# A minibinder against the helical face of DinB

The surface this binder covers on DinB, a damage-inducible protein from Pseudomonadota, is mostly helical, with alanines and leucines lying among charged side chains and loops at its margins. The 91-residue minibinder meets it with four strands and their neighboring loops.

Target sequence: MGDLSHPALSGAKGRKMSLPDLFPSLFRYKAWADEELHALAAALDGDAHPDKRHLAIRILNHIHVVDRIFAGNLTGRPHGYAGTNTPGTPEAAELLAAVRETDAWYIGYASGLSEAELAEDLDFTFTDGGHGRMSRAEMLMQVITHGGYHRGAVGRILAECGLQPPRDIYTRFLHDSEPSRRAAG

Starting binder sequence: MSAAEFMKRFFEKVKPIIEENGLNYRLVVQKKSALLMLKAKSLDNVEKQMKGLEEIKKIFEEEAEKYGMKIVLASVYQTAFGPLANFIVEK

In silico complex, binder last:
Amino acid sequence: MGDLSHPALSGAKGRKMSLPDLFPSLFRYKAWADEELHALAAALDGDAHPDKRHLAIRILNHIHVVDRIFAGNLTGRPHGYAGTNTPGTPEAAELLAAVRETDAWYIGYASGLSEAELAEDLDFTFTDGGHGRMSRAEMLMQVITHGGYHRGAVGRILAECGLQPPRDIYTRFLHDSEPSRRAAG
Amino acid sequence: MSAAEFMKRFFEKVKPIIEENGLNYRLVVQKKSALLMLKAKSLDNVEKQMKGLEEIKKIFEEEAEKYGMKIVLASVYQTAFGPLANFIVEK
């Protein structure tokens, strides 16, 4: 997949970030953070740390399920989940592939939104049946903040297993991925 | 050969390709598994970097088969933030 026109590659123009540009940037950051974290979780020694490896994969799956739920709520399409977890635990590589597809979807979705669309309130139903009403921007922020919260928990699990957790920091993402925009003048 | 020994040997074999293609790396070795992560340093030559990563993947698969390692992940992927690869073996 040698797509050189990927939104992240085209976004290095050295201009100030507007509010609509912030969401695609945040989802590129989430995708970046997901890649390293999933690789480390998949590499955990299942003989040495079976319970911790299992828990790490369960938490990563939970992030993914919530991401899919909100994608359905954002588009008004059914997502098919009865709750925020699944009975089974996916294989780590299969989960990563699904996460990659969903992260790419969010980057594209966010990149296509106008300021007016970001401000639009949406009604949806939580998986427990409760009514929700949030702006599209608030729903996207929920996906971002929820993901960050749980990635932190997985990072802690990795540390307990003797692996250095990722440097999951938005400023590092920005300076690594957009160096021309960050260079001193 | 342990997973750690395998990955260290593999890393040394592909290190010239890593350097030639401007890739950052992280090597993580554990008792029964090992991971090599590769990421582009910059977006200046994505096509060349992807080709270099695919060359490294071919070497990984050949070497893992030769030494009887279980491949957990052999992924080359062009992400929103550039080319990357992850190689994981177990013994």
């Amino acid at each position: 997949m040698g797509d050189l026109s990927h939104p992240a590659l085209s976004g290095a123009k050295g201009r100030k970030m507007s509010l609509p540009d912030l969401f695609p940037s945040l989802f590129r950051y989430k995708a970046w953070a997901d890649e390293e974290l999933h690789a480390l979780a998949a590499a955990l020694d299942g003989d040495a740390h079976p319970d911790k490896r299992h828990l790490a994969i369960r938490i990563l799956n939970h992030i993914h399920v919530v991401d899919r739920i909100f994608a359905g709520n954002l588009t008004g399409r059914p997502h098919g989940y009865a709750g925020t977890n699944t009975p089974g635990t996916p294989e780590a590589a299969e989960l990563l592939a699904a996460v990659r597809e969903t992260d790419a979807w969010y980057i594209g979705y966010a990149s296509g939104l106008s300021e007016a669309e970001l401000a639009e309130d949406l009604d949806f139903t939580f998986t427990d049946g409760g009514h929700g009403r949030m702006s599209r921007a608030e729903m996207l922020m929920q996906v971002i903040t929820h993901g960050g919260y749980h990635r932190g928990a997985v990072g802690r699990i990795l540390a307990e297993c003797g692996l250095q957790p990722p440097r999951d920091i938005y400023t590092r993402f920005l300076h690594d991925s957009e160096p021309s925009r960050r260079a001193a003048g | 050969m342990s997973a750690a020994e395998f990955m260290k040997r593999f890393f040394e074999k592909v290190k010239p390709i890593i350097e030639e293609n401007g890739l950052n790396y992280r090597l993580v070795v554990q008792k029964k598994s090992a991971l090599l992560m590769l990421k582009a340093k910059s977006l200046d030559n994505v096509e060349k970097q992807m080709k270099g990563l695919e060359e490294i993947k071919k070497i990984f698969e050949e070497e893992a088969e030769k030494y009887g390692m279980k491949i957990v992940l052999a992924s080359v992927y062009q992400t929103a933030f550039g080319p990357l690869a992850n190689f994981i073996v177990e013994k």

Every structure and binding outcome here is a computer prediction rather than a measurement. Each mutant is made from the running best and compared with it, and its mutations are carried forward only where stated.

## The strands and loops facing the target's helices

Binding-wise, the S33T mutant is predicted to be essentially unchanged. On the binder's second strand, serine and threonine both hydrogen-bond to the backbone of target A43. The hydroxyl survives the swap, and the added methyl brings no evident benefit.

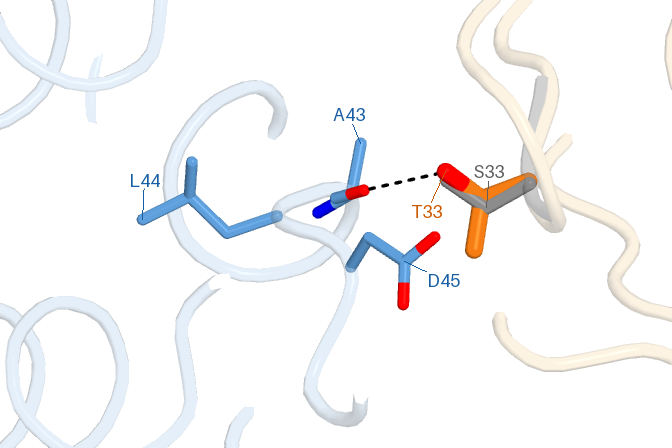
S33T beside target A43, L44 and D45, with the old side chain in gray, the new one in orange and target residues in blue. These views use one predicted model apiece and draw its polar contacts as dashes; the description keeps to bonds found in a majority of the models.

Were the binder to take on R26A and L84E, the expected result would be a large loss of binding. R26, on the first strand, forms a salt bridge with target E36, touches L40 and hydrogen-bonds to the Q164 backbone. Binder L84, on the fourth strand, rests against target E35. The mutant cannot be placed reliably, but losing the bridge and setting an acid beside E35 are both plausible causes.

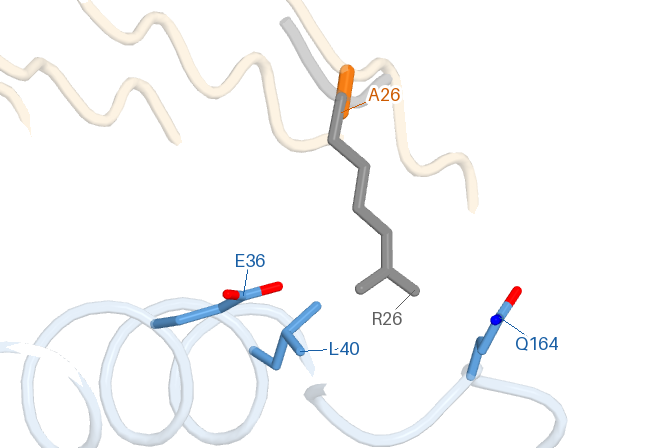
R26A with target E36, L40 and Q164.

In the mutant carrying L43F and F81Y, the modelled hold on the target is far weaker than in the running best. Both positions lie in binder loops. Residue 43 trades target L9 for S177, while Y81 keeps the phenylalanine's contacts with target A31, W32 and F173. Binder L35 also loses target A39. This pair alone cannot tell us which mutation is responsible.

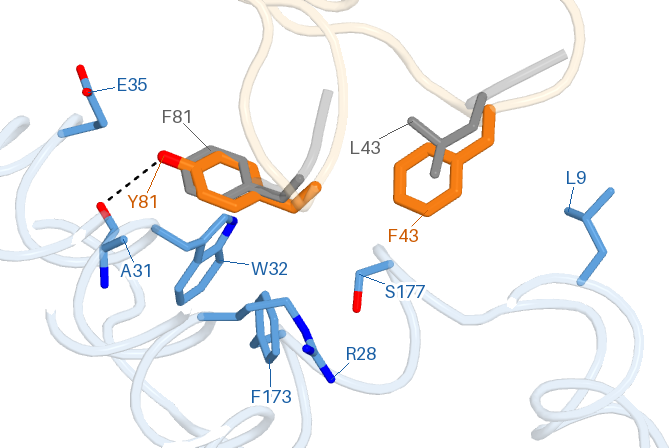
F81Y and L43F with target residues including L9, A31, W32, F173 and S177.

In the presence of L43W, predicted binding is diminished. Like phenylalanine, tryptophan leaves target L9 for S177. With the position now isolated, we can infer that a leucine pairing suits this spot better than a large ring against a small polar residue.

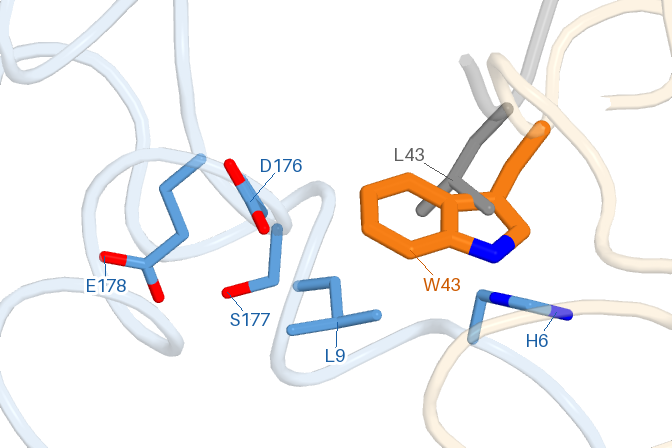
L43W with target H6, L9, D176, S177 and E178.

The bottom line on R26S with I88F is much poorer predicted binding. No dependable placement emerges, so the new contacts are unknown. Serine cannot replace arginine's salt bridge to target E36, and phenylalanine may be too bulky where the fourth strand's I88 meets target A42 and A43.

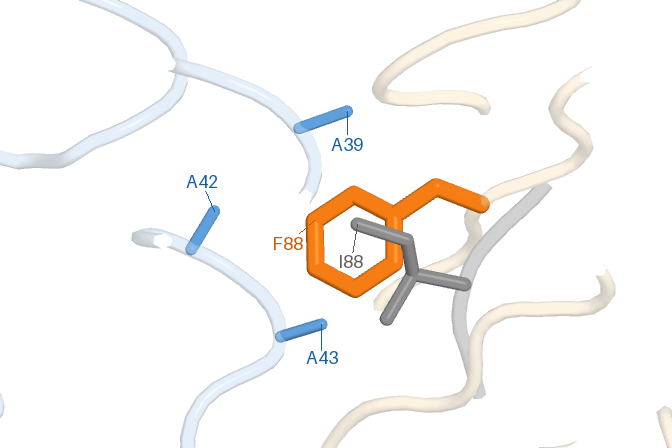
I88F with target A39, A42 and A43.

R26E and S75E are evaluated together, and the computed call is unfavorable. Binder E26 now faces target E36 with a like charge. On the third strand, E75 turns serine's hydrogen bond with target R100 into a salt bridge, but also sits near target E35. Binder K32 loses its close fit against target D47, and binder N86 loses target A39. Repulsion from the acidic helix probably outweighs the new bridge.

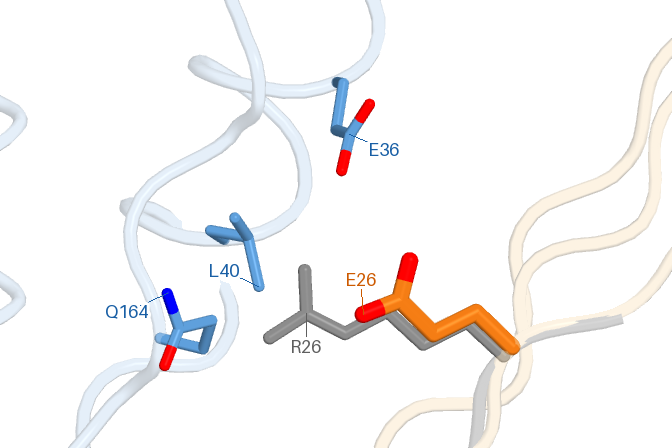
R26E with target E36, L40 and Q164.

Binding-wise, the L84F mutant is predicted to be impaired. The ring keeps leucine's contact with target E35 and reaches E36 as well, while binder R26 settles against target Q164. Extra contacts need not help: a larger nonpolar group may shield these carboxylates from water without offering a polar partner.

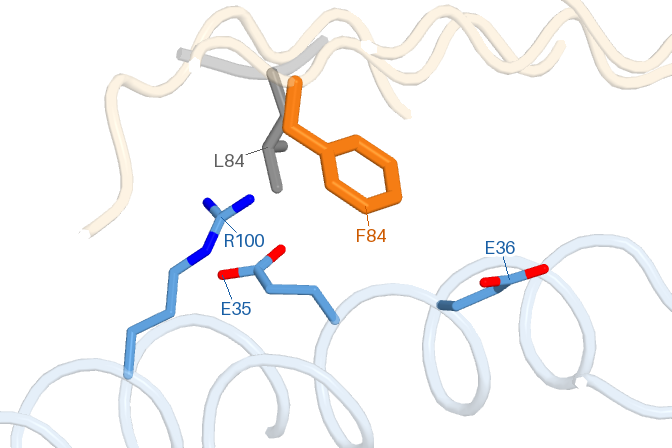
L84F with target E35, E36 and R100.

Were the binder to take on F81Y and E90K, the expected result would be improved binding. Tyrosine retains the ring's contacts with target A31, W32 and F173 and adds a hydrogen bond to the A31 backbone. Binder position 90, on the fourth strand, has no steady target partner before or after. The hydrogen bond is an appealing explanation, though the charge reversal could contribute too. The result also suggests that L43F was the liability in the earlier pairing. Both mutations enter the running best.

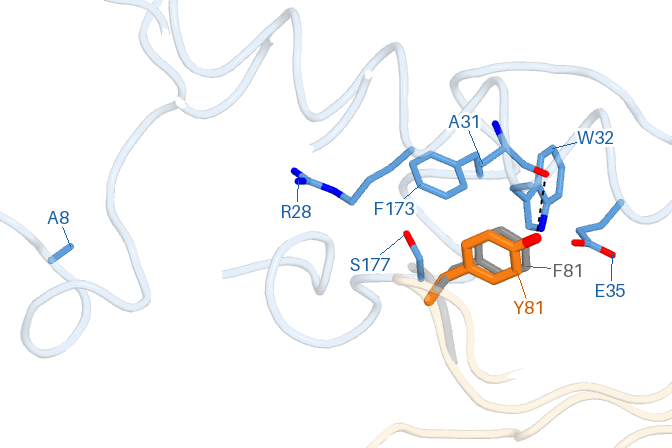
F81Y with target residues including R28, A31, W32 and F173.

## The middle of the sheet and the loop beside it

In the mutant carrying M37I and V46P, modelled binding is weaker than in the running best. Residue 37, on the second strand, touches target E36 either way, and residue 46, in the binder's second helix, makes no lasting target contact in either form. The contacts do not explain the loss, although proline can disrupt a helix.

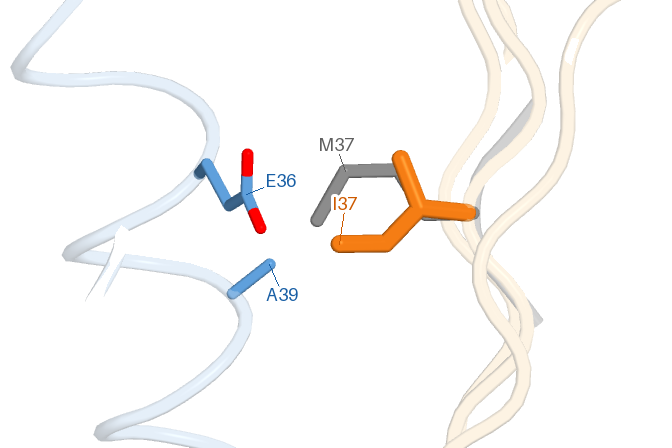
M37I with target E36 and A39.

With V29L present, predicted binding is enhanced. Neither side chain at this first-strand position steadily touches the target, but neighboring binder V28 gains a contact with target L163. The benefit is presumably indirect, perhaps a small adjustment in how the strand sits. V29L is carried forward.

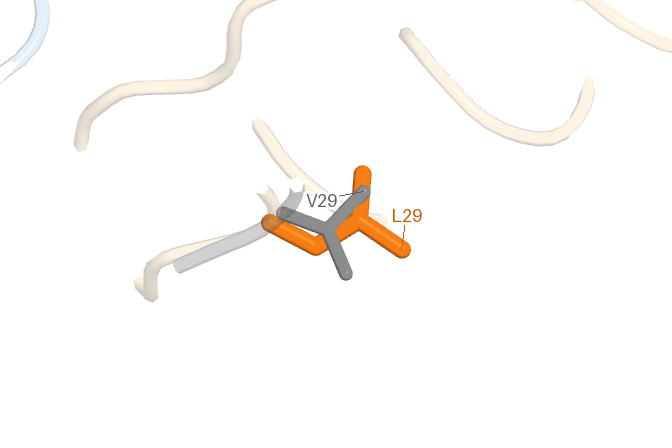
V29L, with no target residue near enough to be drawn.

The bottom line on S33T, made in this newer background, is poorer predicted binding. Both side chains hydrogen-bond to the target's A43 backbone and lie against D45, but binder Q30 no longer nestles against D45. A methyl tolerated in the starting design may now crowd the adjacent loop, so a neutral result does not necessarily transfer between backgrounds.

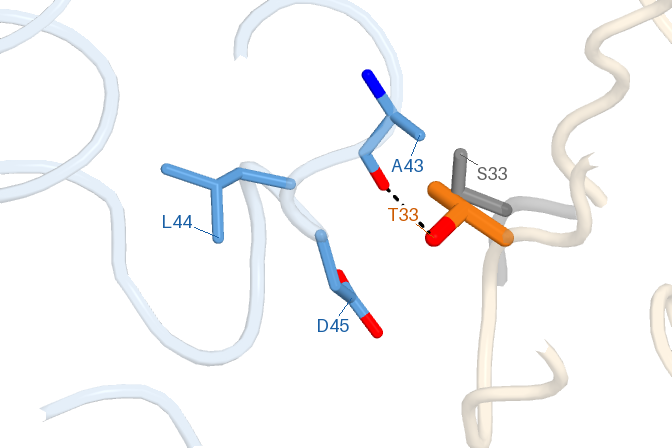
S33T with target A43, L44 and D45.

L35K is evaluated next, and the computed call is strongly unfavorable. This second-strand leucine covers a nonpolar patch formed by target A39, L40 and A43. The lysine mutant has no reliable bound arrangement, probably because it would have to bury a charge against side chains that cannot compensate for it.

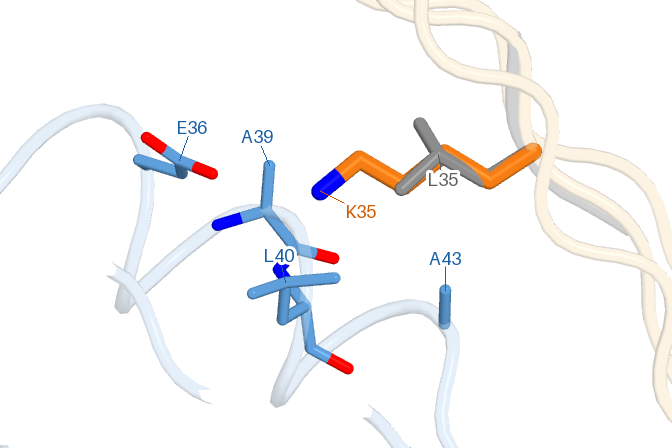
L35K laid onto the earlier design's pose, with target E36, A39, L40 and A43.

Binding-wise, the mutant with Q30L and K39N is predicted to be severely impaired. The binder's loop residue Q30 hydrogen-bonds to the backbone of target A43 and D45, whereas leucine merely touches A43 and L163. On the second strand, N39 gives up lysine's salt bridge to target E36. Binder K32 loses its backbone hydrogen bond to target D45 and leans on that residue instead of D47, and binder V28 loses target L163. The lost polar bonds are the likely cost, though the two mutations cannot be separated.

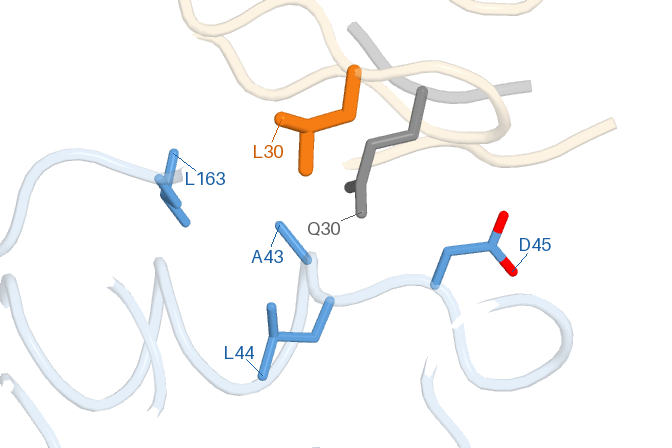
Q30L with target A43, L44, D45 and L163.

## Across the sheet to its margins

In the presence of M37I and Y77Q, predicted binding is diminished. I37 again keeps the contact with target E36. On the third strand, Y77 lies against target E35 and R100, while glutamine hydrogen-bonds to both and still rests on R100. Binder I88 gains target A39 as binder N86 loses it, and binder K32 and S33 lose interactions with target D45. The new hydrogen bonds may not replace the ring's broad surface, but M37I, present in both this and an earlier weaker mutant, is also suspect.

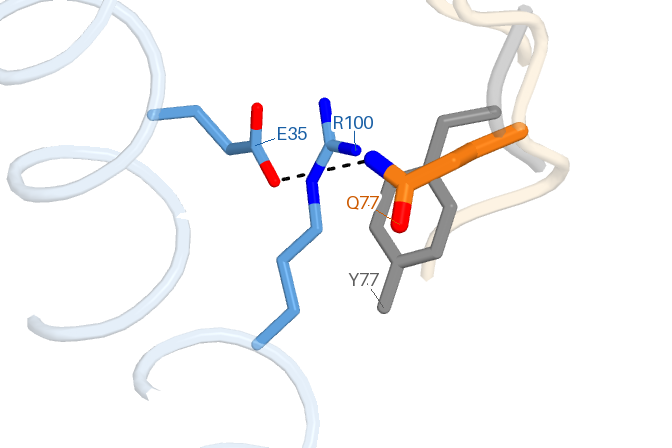
Y77Q with target E35 and R100.

The bottom line on R26K with N86F is improved predicted binding. Lysine keeps the salt bridge to target E36 but drops arginine's contacts with L40 and Q164. On the fourth strand, N86 touches only target A39, whereas phenylalanine spans E35, A39 and L96. Binder V28 moves from target L163 to L40, binder M37 also reaches L40, and binder L73 meets target A93. Meanwhile binder Y77 loses target E35, and Y81 loses its hydrogen bond to target A31. Broader nonpolar coverage with the charge pair intact plausibly explains the gain, though neither mutation is tested alone. Both join the running best.

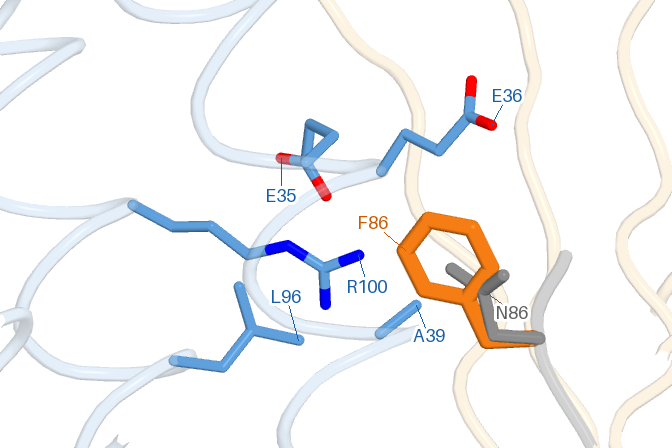
N86F with target E35, E36, A39, L96 and R100.

V28I is evaluated for its effect on binding, and the computed call is roughly neutral. Valine and isoleucine both reach target L40 from the first strand, so the extra carbon seems to add little. The running best keeps valine.

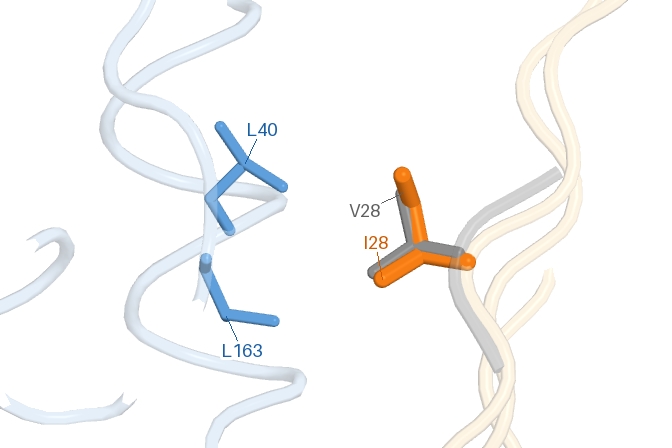
V28I with target L40 and L163.

Binding-wise, the mutant with K32R and L84Y is predicted to be impaired. In the binder loop, arginine preserves the backbone hydrogen bond to target D45 and the close contact and salt bridge with D47. Y84, like leucine, touches target E35. Binder Y81 gains target R28 and F173, but binder F86 loses target L96. Since L84F alone was also unfavorable, the ring at position 84 is the likelier cause.

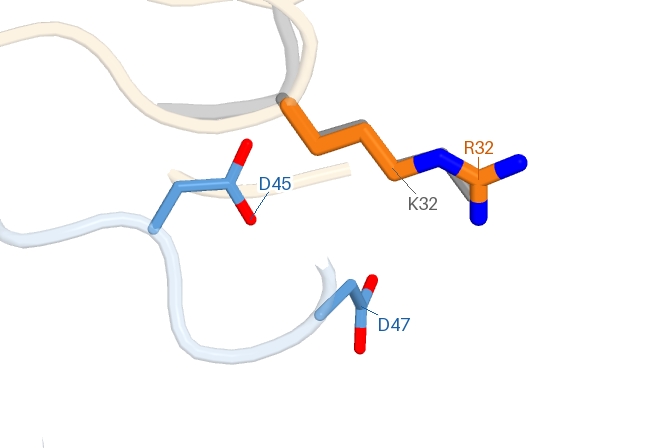
K32R with target D45 and D47.

## The whole interface

The overall best design carries R26K, V29L, F81Y, N86F and E90K. It is predicted to bind far better than the starting design, and its interface is modelled with confidence.

Final binder sequence: MSAAEFMKRFFEKVKPIIEENGLNYKLVLQKKSALLMLKAKSLDNVEKQMKGLEEIKKIFEEEAEKYGMKIVLASVYQTAYGPLAFFIVKK

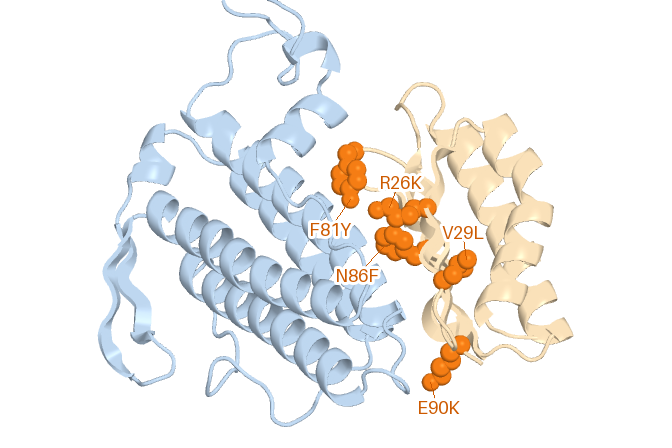
The final complex, with the target in pale blue, the binder in pale orange and side chains that differ from the start as orange spheres.

The predictions favor a nonpolar center over target A39, L40, A42 and A43. Binder L35 sits there, supported by V28, M37 and I88, and an aromatic ring at position 86 extends the cover to target L96. Farther out, the favored design sets tyrosines at 77 and 81 against target R100 and W32, respectively, while leucine at 29 seems to help indirectly.

Around that center, the predictions favor matched polar partners: positive side chains at binder positions 26 and 39 for target E36, and at 32 for target D47. Binder Q30 and S33 supply hydrogen bonds to the target backbone around A43, and binder S75 supplies one to target R100.

They disfavor a charge at binder position 35, aromatic rings in place of the leucines at 43 and 84, and, in some backgrounds, threonine at 33. On the less direct evidence of paired mutations, they also argue against placing acids near target E35 and E36, removing the positive charge at binder position 26 or 39, or trading Q30's hydrogen bonds for nonpolar contact.